# Changing an antibody Fv against a bacterial YcfA-like protein

The target is a bacterial YcfA-like protein.

Target sequence: MTKIDKLIARLLAKPKDLTFDELVAIFKSFGFEVGNKGKTSGSRVEFYSEELDISFYTHKPHPSSIVKSYVIKEVIVFLKEKELL

Starting Fv, with heavy (HC) and light (LC) chains each numbered sequentially: VH: EVQLQESGPSLVKPSQTLSLTCSVTGDSVTKYLWSWIRKFPGNKLEYMGYISKKGKLYYHPSLKSRISITRDTSKNQYYLQLNSVTTEDTATYYCASEIEEVWGAGTTVTVSS VL: DIVLTQSPATLSVTPGDSVSLSCRASQSVGLALHWYQQKSHESPRLLIKYASVSVSGIPSRFSGSGSGTDFTLSINSVETEDFGMYFCQQRSSKPYTFGGGTKLEIK

Computed backbone of the complex, before any changes:
Amino acid sequence: MTKIDKLIARLLAKPKDLTFDELVAIFKSFGFEVGNKGKTSGSRVEFYSEELDISFYTHKPHPSSIVKSYVIKEVIVFLKEKELL
Amino acid sequence: EVQLQESGPSLVKPSQTLSLTCSVTGDSVTKYLWSWIRKFPGNKLEYMGYISKKGKLYYHPSLKSRISITRDTSKNQYYLQLNSVTTEDTATYYCASEIEEVWGAGTTVTVSS
Amino acid sequence: DIVLTQSPATLSVTPGDSVSLSCRASQSVGLALHWYQQKSHESPRLLIKYASVSVSGIPSRFSGSGSGTDFTLSINSVETEDFGMYFCQQRSSKPYTFGGGTKLEIK
């Protein structure tokens, strides 16, 4: 079982300790690019797929690196609605 | 349902420009990302490039100096131009929609004197 | 460029056999790995997207698995209409690349 397989299984379990770096790795595994929407947004992050012309927007968690539970739910819904899972 | 059909010459002379048309039916050419893919003799596939929904272009680095992909919304078509062809450009050319997962039937182009 | 190595190059089977086709990437492609079928005189047809996601209209005997660098397309109980070429494609990193293909043929 690969690191990616474990990350997807973790995401689907709706964990309370998923880190932002793990979330980035999940999106990159589906071919998404990661970027900020400009210097004035600071912590704002876009996960973008040009091929699908879709984006998922969020903020880097602060001060911890742990992704909020509602964001995890939104990510799961997003991935399923876009037929990535 | 989206359908794609390639059209253009089957024979092109070396040093000339290969021009192909992909006619799109069933939806608008501006709605999806559209690509050109070719298959060489011997079953080798090459992703040549695309035009995105918003009109952004991507070209394979080895083709970047000679390839052009464009579209015409009024005709609901998109196009491939490949300049300065050689016999190594002999292939079957496909247009494809990445999002709708649909391919045209393909058109075979021979580059020969 | 990411090289996709498909094995075996040719697979000879009798209808009713179950088979597995391998695609190995020279570096991780995550889950951005897709499988196509191309029969003689036809255009490619997408079978599986994102390593394991079924495509509408594709028979359930086709399934995909794997992530990172090692991927498998499985055909449970091959039918006569399944003979032809199978290609994997990665869309993780540009340039997007295809494997060299596996020819599935009747024994």

All structures and outcomes described here are computed predictions, plausible but untested by experiment.

## Mutant 1

The changes are LC Gly30 to Lys and LC Ala32 to Val. The glycine grazes target Ile4 and Ser29, and the alanine shares a backbone hydrogen bond with Ser29. Introduced into this binder, the pair is a predicted improvement for binding, and both are kept. The lysine packs against Ile4 and Ser29, while the valine trades the hydrogen bond for contact with target Phe30. Fuller packing at either position could explain the gain.

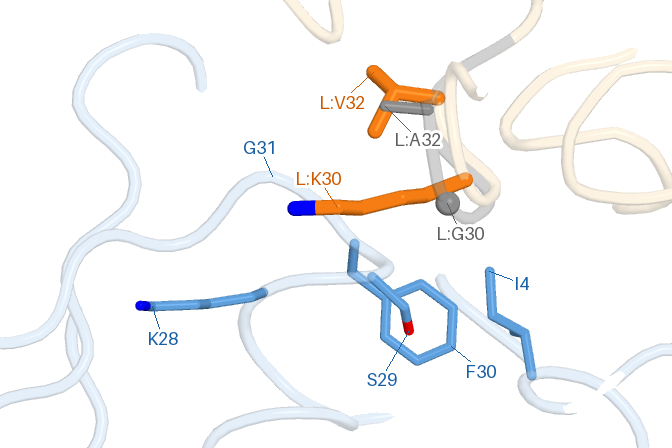
LC Gly30 to Lys and LC Ala32 to Val near target Ile4, Ser29 and Phe30, with old side chains gray, new ones orange and target residues blue. In every panel, a dashed line is a polar contact in that particular model; only those that persist from model to model count as bonds in the text.

## Mutant 2

LC Leu31 to Ile alters a residue that lies against target Ile4, Ser29 and Phe30 and shares a backbone hydrogen bond with Ser29. As the model sees it, this is a large loss for binding, and leucine stays. No reliable pose emerges. Branching closer to the backbone may spoil the fit despite unchanged size.

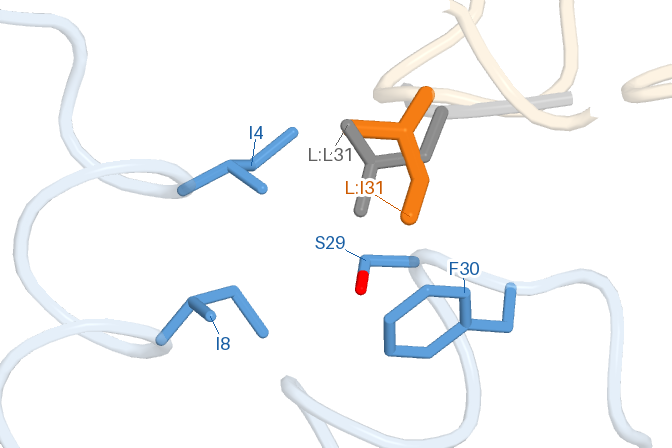
LC Leu31 to Ile, overlaid on the earlier pose, near target Ile4, Ser29 and Phe30.

## Mutant 3

HC Tyr50 to Arg replaces a side chain that touches and hydrogen-bonds to target Glu50. With this change, the binder is expected to bind much as before, and tyrosine stays. Arginine forms a salt bridge with Glu50, apparently exchanging one polar interaction for another of similar worth.

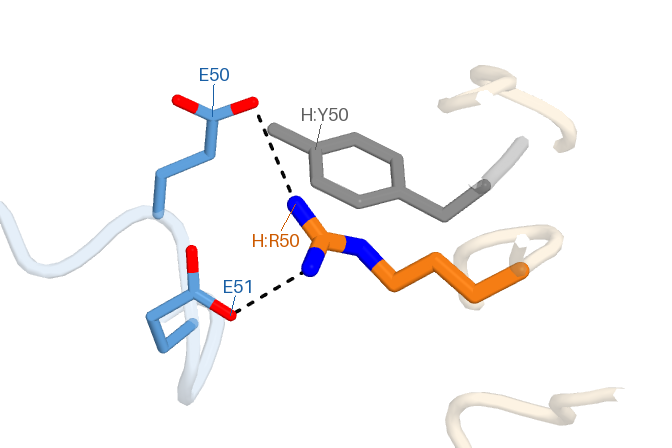
HC Tyr50 to Arg beside target Glu50 and Glu51.

## Mutant 4

LC Tyr50 to Ser accompanies LC Tyr96 to Phe. The first tyrosine rests on target Phe30 and Leu84; the second touches and hydrogen-bonds to target Glu51. Introduced together, the changes are a large predicted setback and are dropped. The binder cannot be placed with confidence. Lost aromatic packing, the missing hydroxyl or both may be responsible.

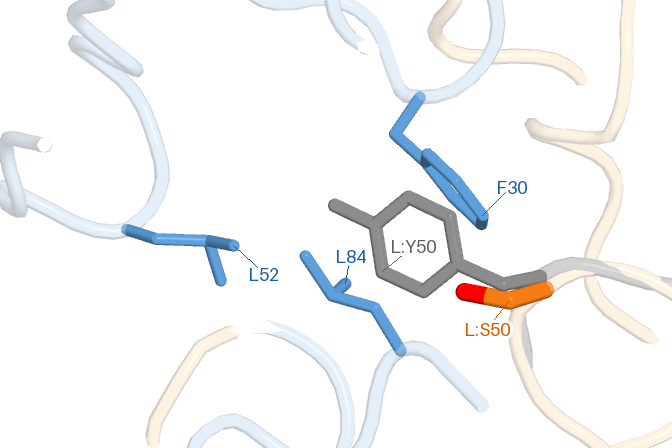
LC Tyr50 to Ser, overlaid on the earlier pose, near target Phe30, Leu52 and Leu84.

## Mutant 5

HC Ser52 to Asn alters a residue without steady target contact, while LC Arg91 to Gly removes a salt bridge to target Glu51. In the model's view, binding hardly changes, and neither is kept. The asparagine meets target Asp53, to which HC Lys53 gains hydrogen bonds, but glycine only skims Glu51 and HC Lys56 loses its bridge to target Glu50. Gains and losses plausibly cancel.

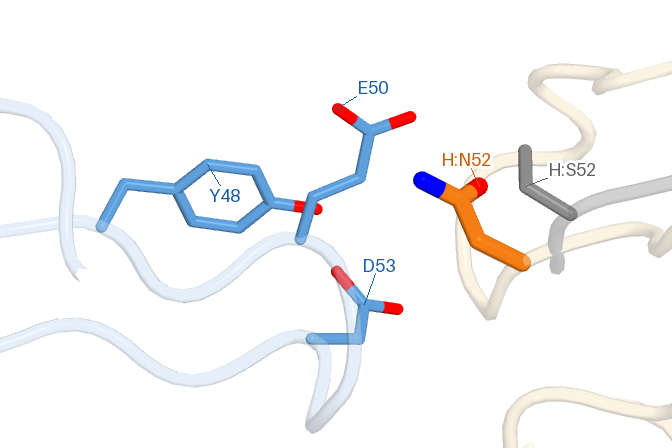
HC Ser52 to Asn near target Tyr48, Glu50 and Asp53.

## Mutant 6

HC Glu98 to Pro affects a CDR-H3 residue that makes no lasting contact with the target. With proline, the binder is predicted to bind more avidly, and the change is kept. Proline makes no steady contact either; elsewhere, LC Lys49 gains packing on target Glu83 and LC Tyr96 loses its hold on target Glu51. These contacts do not explain the gain, which might reflect a stiffer loop or less negative charge near an acidic surface.

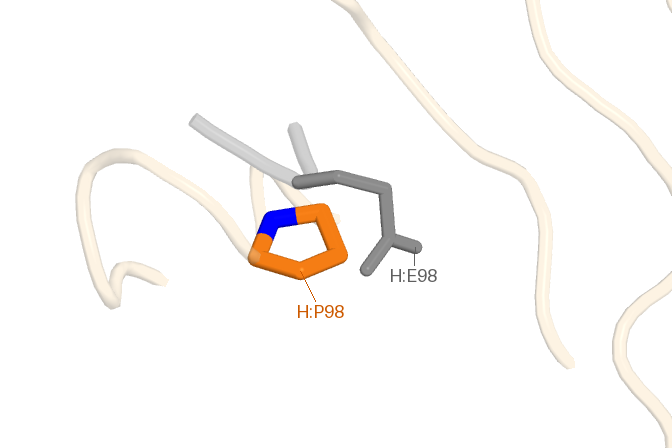
HC Glu98 to Pro, with no target residue near enough to draw.

## Mutant 7

LC Lys49 to Ile, LC Arg91 to Tyr and LC Lys94 to Ser replace residues salt-bridged to target Glu83, Glu51 and Glu50, respectively. Introduced into this binder, the trio is a severe computed setback and is discarded. No dependable pose is found. Removing three positive charges probably undermines the match to the target's glutamates, though individual costs cannot be separated.

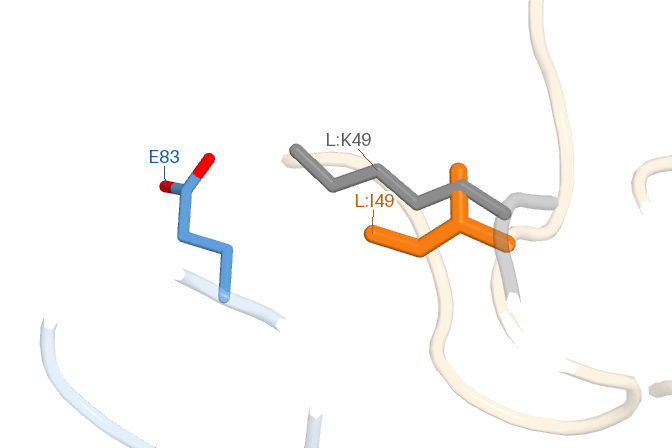
LC Lys49 to Ile, overlaid on the earlier pose, beside target Glu83.

## Mutant 8

The changes are HC Lys56 to Phe and HC Ile99 to His. The lysine pairs with target Glu50, and the isoleucine lies against target Glu51 and Leu52. As modelled, this is a large loss for binding, and neither is kept. Phenylalanine merely brushes target Val34 and Gly35, and histidine Glu50 and Glu51. The binder seems to shift once both the charge pair and the nonpolar contact are gone.

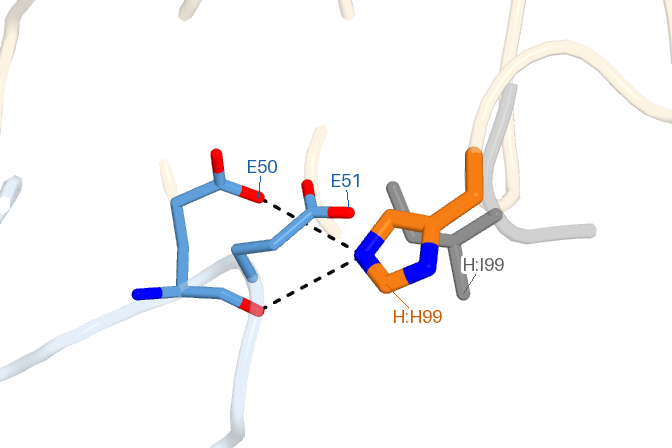
HC Ile99 to His near target Glu50 and Glu51, with the old binder overlaid on the new pose.

## Mutant 9

HC Lys54 to Ser removes a salt bridge to target Asp53. With serine, the binder is predicted to bind about as well, and the best design so far stands. The new residue has no steady target contact. This bridge appears dispensable, perhaps because HC Lys53 also pairs with Asp53.

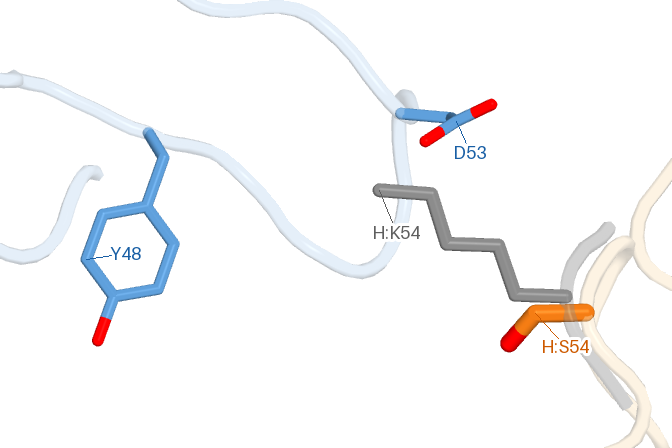
HC Lys54 to Ser near target Tyr48 and Asp53.

## Mutant 10

This mutant combines HC Lys53 to Arg, LC Leu31 to Phe and LC Lys94 to Val. The lysines bridge to target Asp53 and Glu50, respectively, and the leucine sits against target Ile4, Ser29 and Phe30. Introduced together, the changes are a major predicted setback and are dropped. Arginine keeps its bridge and phenylalanine additionally reaches target Ile8, but valine lets go of Glu50. That lost bridge or crowding by the ring could be the cause.

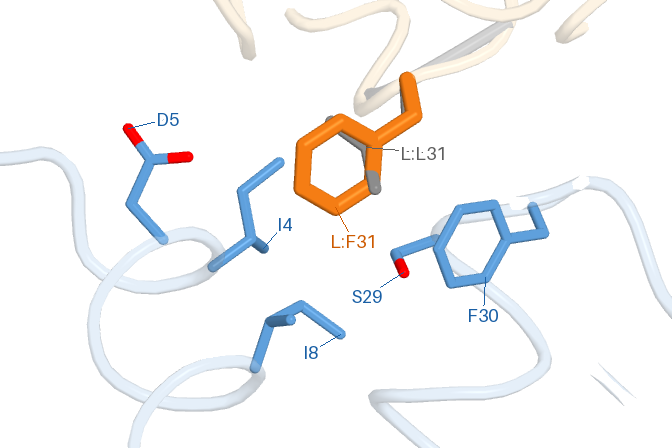
LC Leu31 to Phe among target Ile4, Ile8, Ser29 and Phe30.

## Mutant 11

LC Tyr50 to Trp enlarges the ring resting on target Phe30 and Leu84. The model sees a large loss for binding, so tyrosine stays. Tryptophan retains both contacts and adds target Leu52, but LC Val53 loses its packing against target Glu83 and Leu84. The bulkier ring may prop the neighboring surfaces apart.

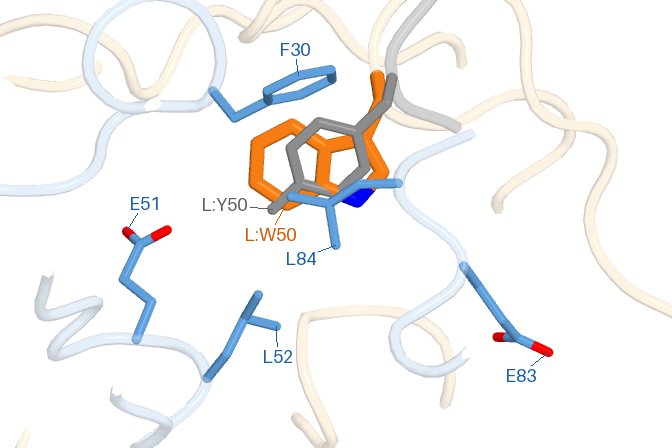
LC Tyr50 to Trp near target Phe30, Leu52, Glu83 and Leu84.

## Mutant 12

The changes are HC Glu100 to Leu, LC Arg91 to Gly and LC Tyr96 to Trp. The glutamate has no steady target contact, the arginine bridges to target Glu51, and the tyrosine now only grazes Glu51. With all three, the binder is expected to bind more avidly, and this becomes the best design so far.

Tryptophan packs against target Glu50 and Glu51, glycine scarcely reaches Glu51, and leucine makes no steady contact. HC Lys53 exchanges its salt bridge to target Asp53 for hydrogen bonds involving the backbone. Glycine may make room for the larger ring, and shedding another negative charge may help, but no single change can be credited.

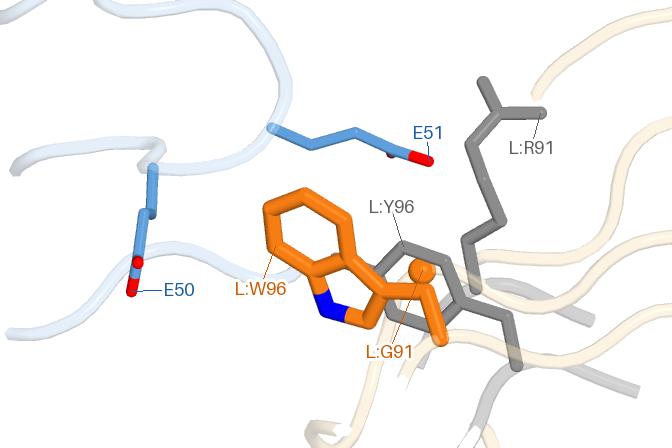
LC Tyr96 to Trp and LC Arg91 to Gly beside target Glu50 and Glu51.

## Mutant 13

HC Tyr50 to Asn comes with HC Tyr58 to Arg. The first tyrosine touches and hydrogen-bonds to target Glu50, which the second only brushes. Introduced into this binder, the pair is predicted to be neutral and is not kept. Asparagine loses the contact, while arginine bridges to Glu50 and hydrogen-bonds to target Tyr48. One position seems to take over the other's role.

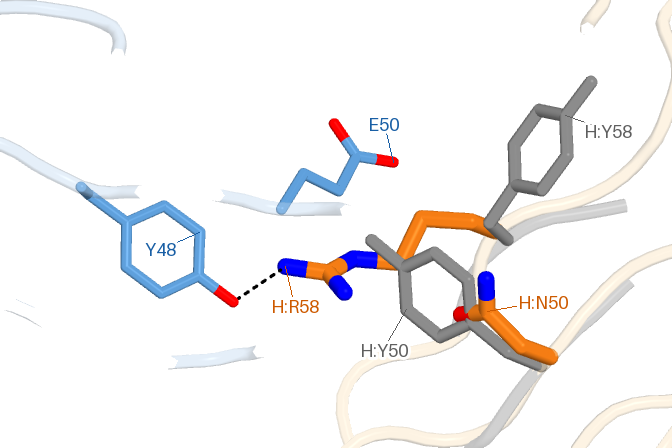
HC Tyr50 to Asn and HC Tyr58 to Arg near target Tyr48 and Glu50.

## Mutant 14

LC Lys30 to Gly removes a side chain lying against target Ile4 and Ser29, while LC Ser54 to Leu alters one without steady target contact. By the model's reckoning, the pair makes little difference to binding, and neither is adopted. Glycine retains only a glancing contact and leucine gains none, suggesting that the lysine's packing is worth little.

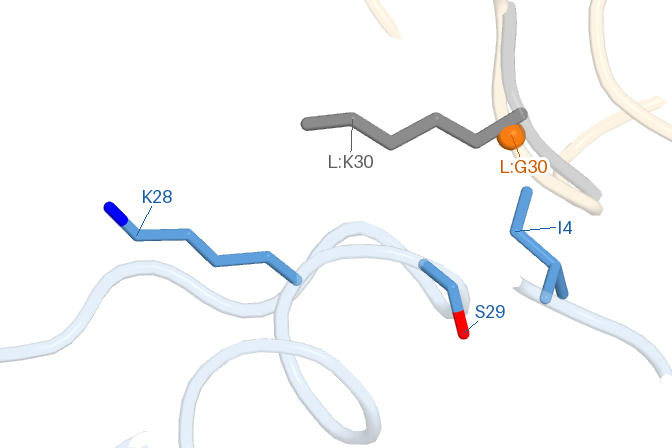
LC Lys30 to Gly near target Ile4, Lys28 and Ser29.

## Mutant 15

The changes are LC Lys30 to Tyr and LC His34 to Lys. The original lysine meets target Ile4 and Ser29; the histidine touches and hydrogen-bonds to target Glu51. With both changes, the binder is predicted to bind less avidly, and they are dropped. Tyrosine preserves the packing and the new lysine bridges to Glu51, but HC Leu33 and HC Lys53 lose contacts with target Asp53. Added charge pairing may not repay a disturbed fit.

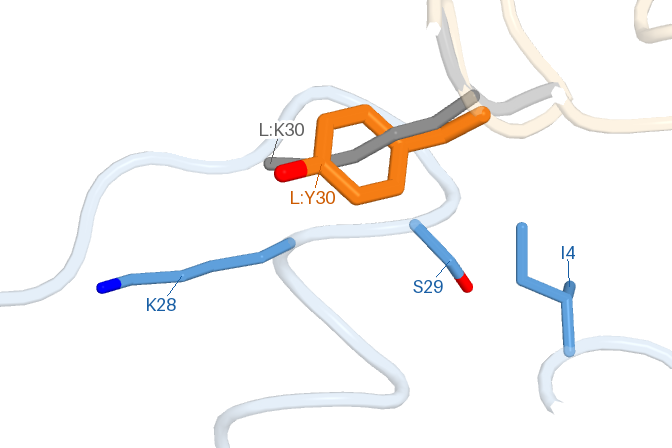
LC Lys30 to Tyr near target Ile4, Lys28 and Ser29.

## Mutant 16

LC Lys30 to Gly, now alone, removes the side chain touching target Ile4 and Ser29. Introduced into this binder, it is a neutral change for computed binding, and lysine stays. Glycine hardly reaches either residue, and LC Leu31 loses its packing on Ser29. This tolerance suggests that LC Val32 supplies the gain in mutant 1, although the background has since changed.

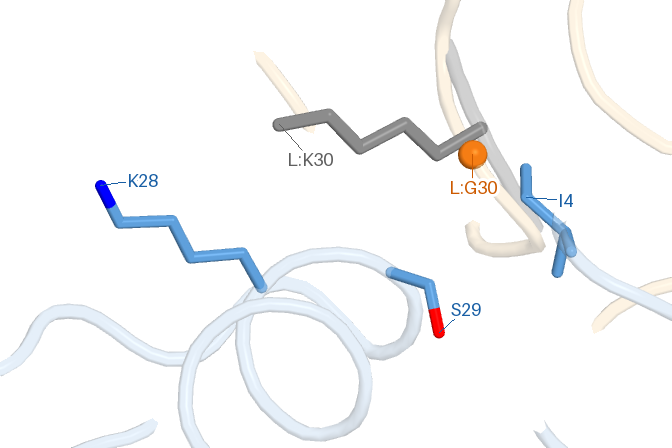
LC Lys30 to Gly beside target Ile4, Lys28 and Ser29.

## Mutant 17

HC Tyr50 to Phe deletes a hydroxyl bonded to target Glu50, and LC Trp96 to Phe shrinks a ring covering target Glu50 and Glu51. As the model sees it, binding is essentially unaffected, and neither is kept. The HC phenylalanine still rests on Glu50, and the LC phenylalanine on Glu51. Ring packing apparently suffices without the hydrogen bond.

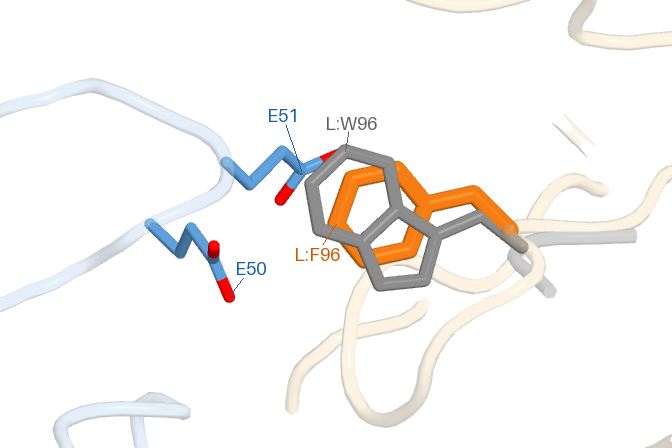
LC Trp96 to Phe beside target Glu50 and Glu51.

## Mutant 18

This mutant joins LC Leu31 to Pro, LC Tyr50 to Phe and LC Gly91 to Val. On the target, the leucine contacts Ile4, Ser29 and Phe30, the tyrosine covers Phe30, Leu52 and Leu84, and the glycine grazes Glu51. With these changes, the binder is expected to bind far less avidly, and none is kept.

Valine packs against Glu51, phenylalanine loses Leu52, and proline touches only Ser29, without the backbone hydrogen bond. LC Lys30 and LC Val32 also lose their former packing. Proline, which lacks an amide hydrogen, plausibly disrupts CDR-L1, though its effect is not isolated.

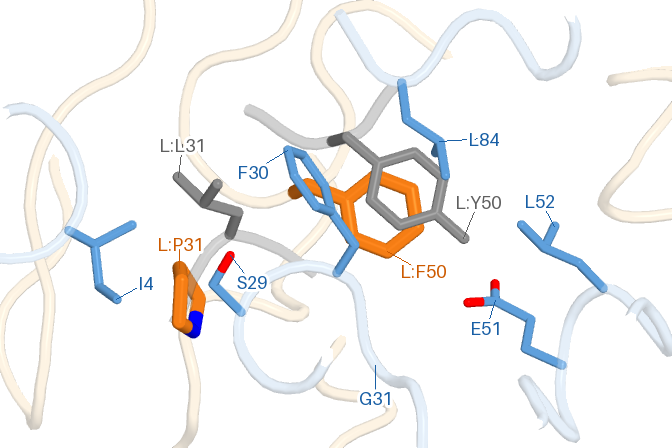
LC Leu31 to Pro and LC Tyr50 to Phe near target Ile4, Ser29, Phe30, Leu52 and Leu84.

## The final design

The best design overall is mutant 12: VH: EVQLQESGPSLVKPSQTLSLTCSVTGDSVTKYLWSWIRKFPGNKLEYMGYISKKGKLYYHPSLKSRISITRDTSKNQYYLQLNSVTTEDTATYYCASPILEVWGAGTTVTVSS VL: DIVLTQSPATLSVTPGDSVSLSCRASQSVKLVLHWYQQKSHESPRLLIKYASVSVSGIPSRFSGSGSGTDFTLSINSVETEDFGMYFCQQGSSKPWTFGGGTKLEIK

It carries HC Glu98 to Pro, HC Glu100 to Leu, LC Gly30 to Lys, LC Ala32 to Val, LC Arg91 to Gly and LC Tyr96 to Trp. Its predicted binding is far better than that of the starting Fv, and its interface is modelled with confidence.

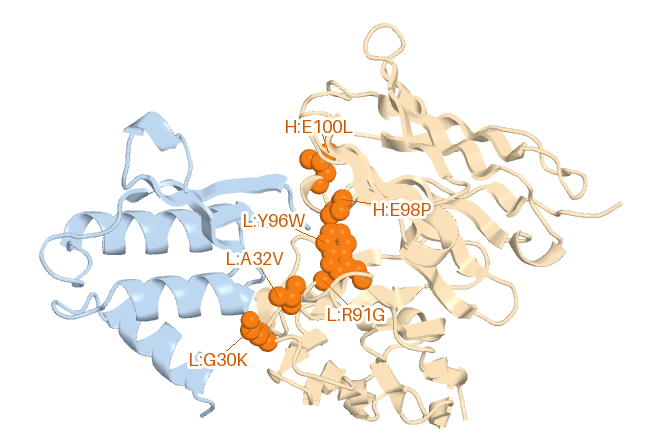
The final complex, with the target pale blue, the binder pale orange and side chains that differ from the start as orange spheres.

## What this target wants

The predictions favor closely fitted side chains on the nonpolar surface formed by target Ile4, Phe30, Leu52 and Leu84. These are LC Leu31, with its backbone hydrogen bond to target Ser29, together with LC Val32, LC Tyr50 and probably HC Ile99. Shape appears decisive, since even isoleucine at LC position 31 or tryptophan at LC position 50 carries a large predicted cost.

Around target Glu50, Glu51, Asp53 and Glu83, the favored arrangement has positive charges at LC Lys49 and LC Lys94, hydrogen bonds from LC His34 and HC Lys53, and an aromatic ring at LC position 96 beside LC Gly91. It also has uncharged residues at HC positions 98 and 100. Much of this evidence comes from combined changes.

HC positions 50 and 54 and LC position 30 tolerate some substitution. The predictions argue against reshaping the fitted nonpolar contacts, stripping several positive charges at once, or assuming that an extra contact must help.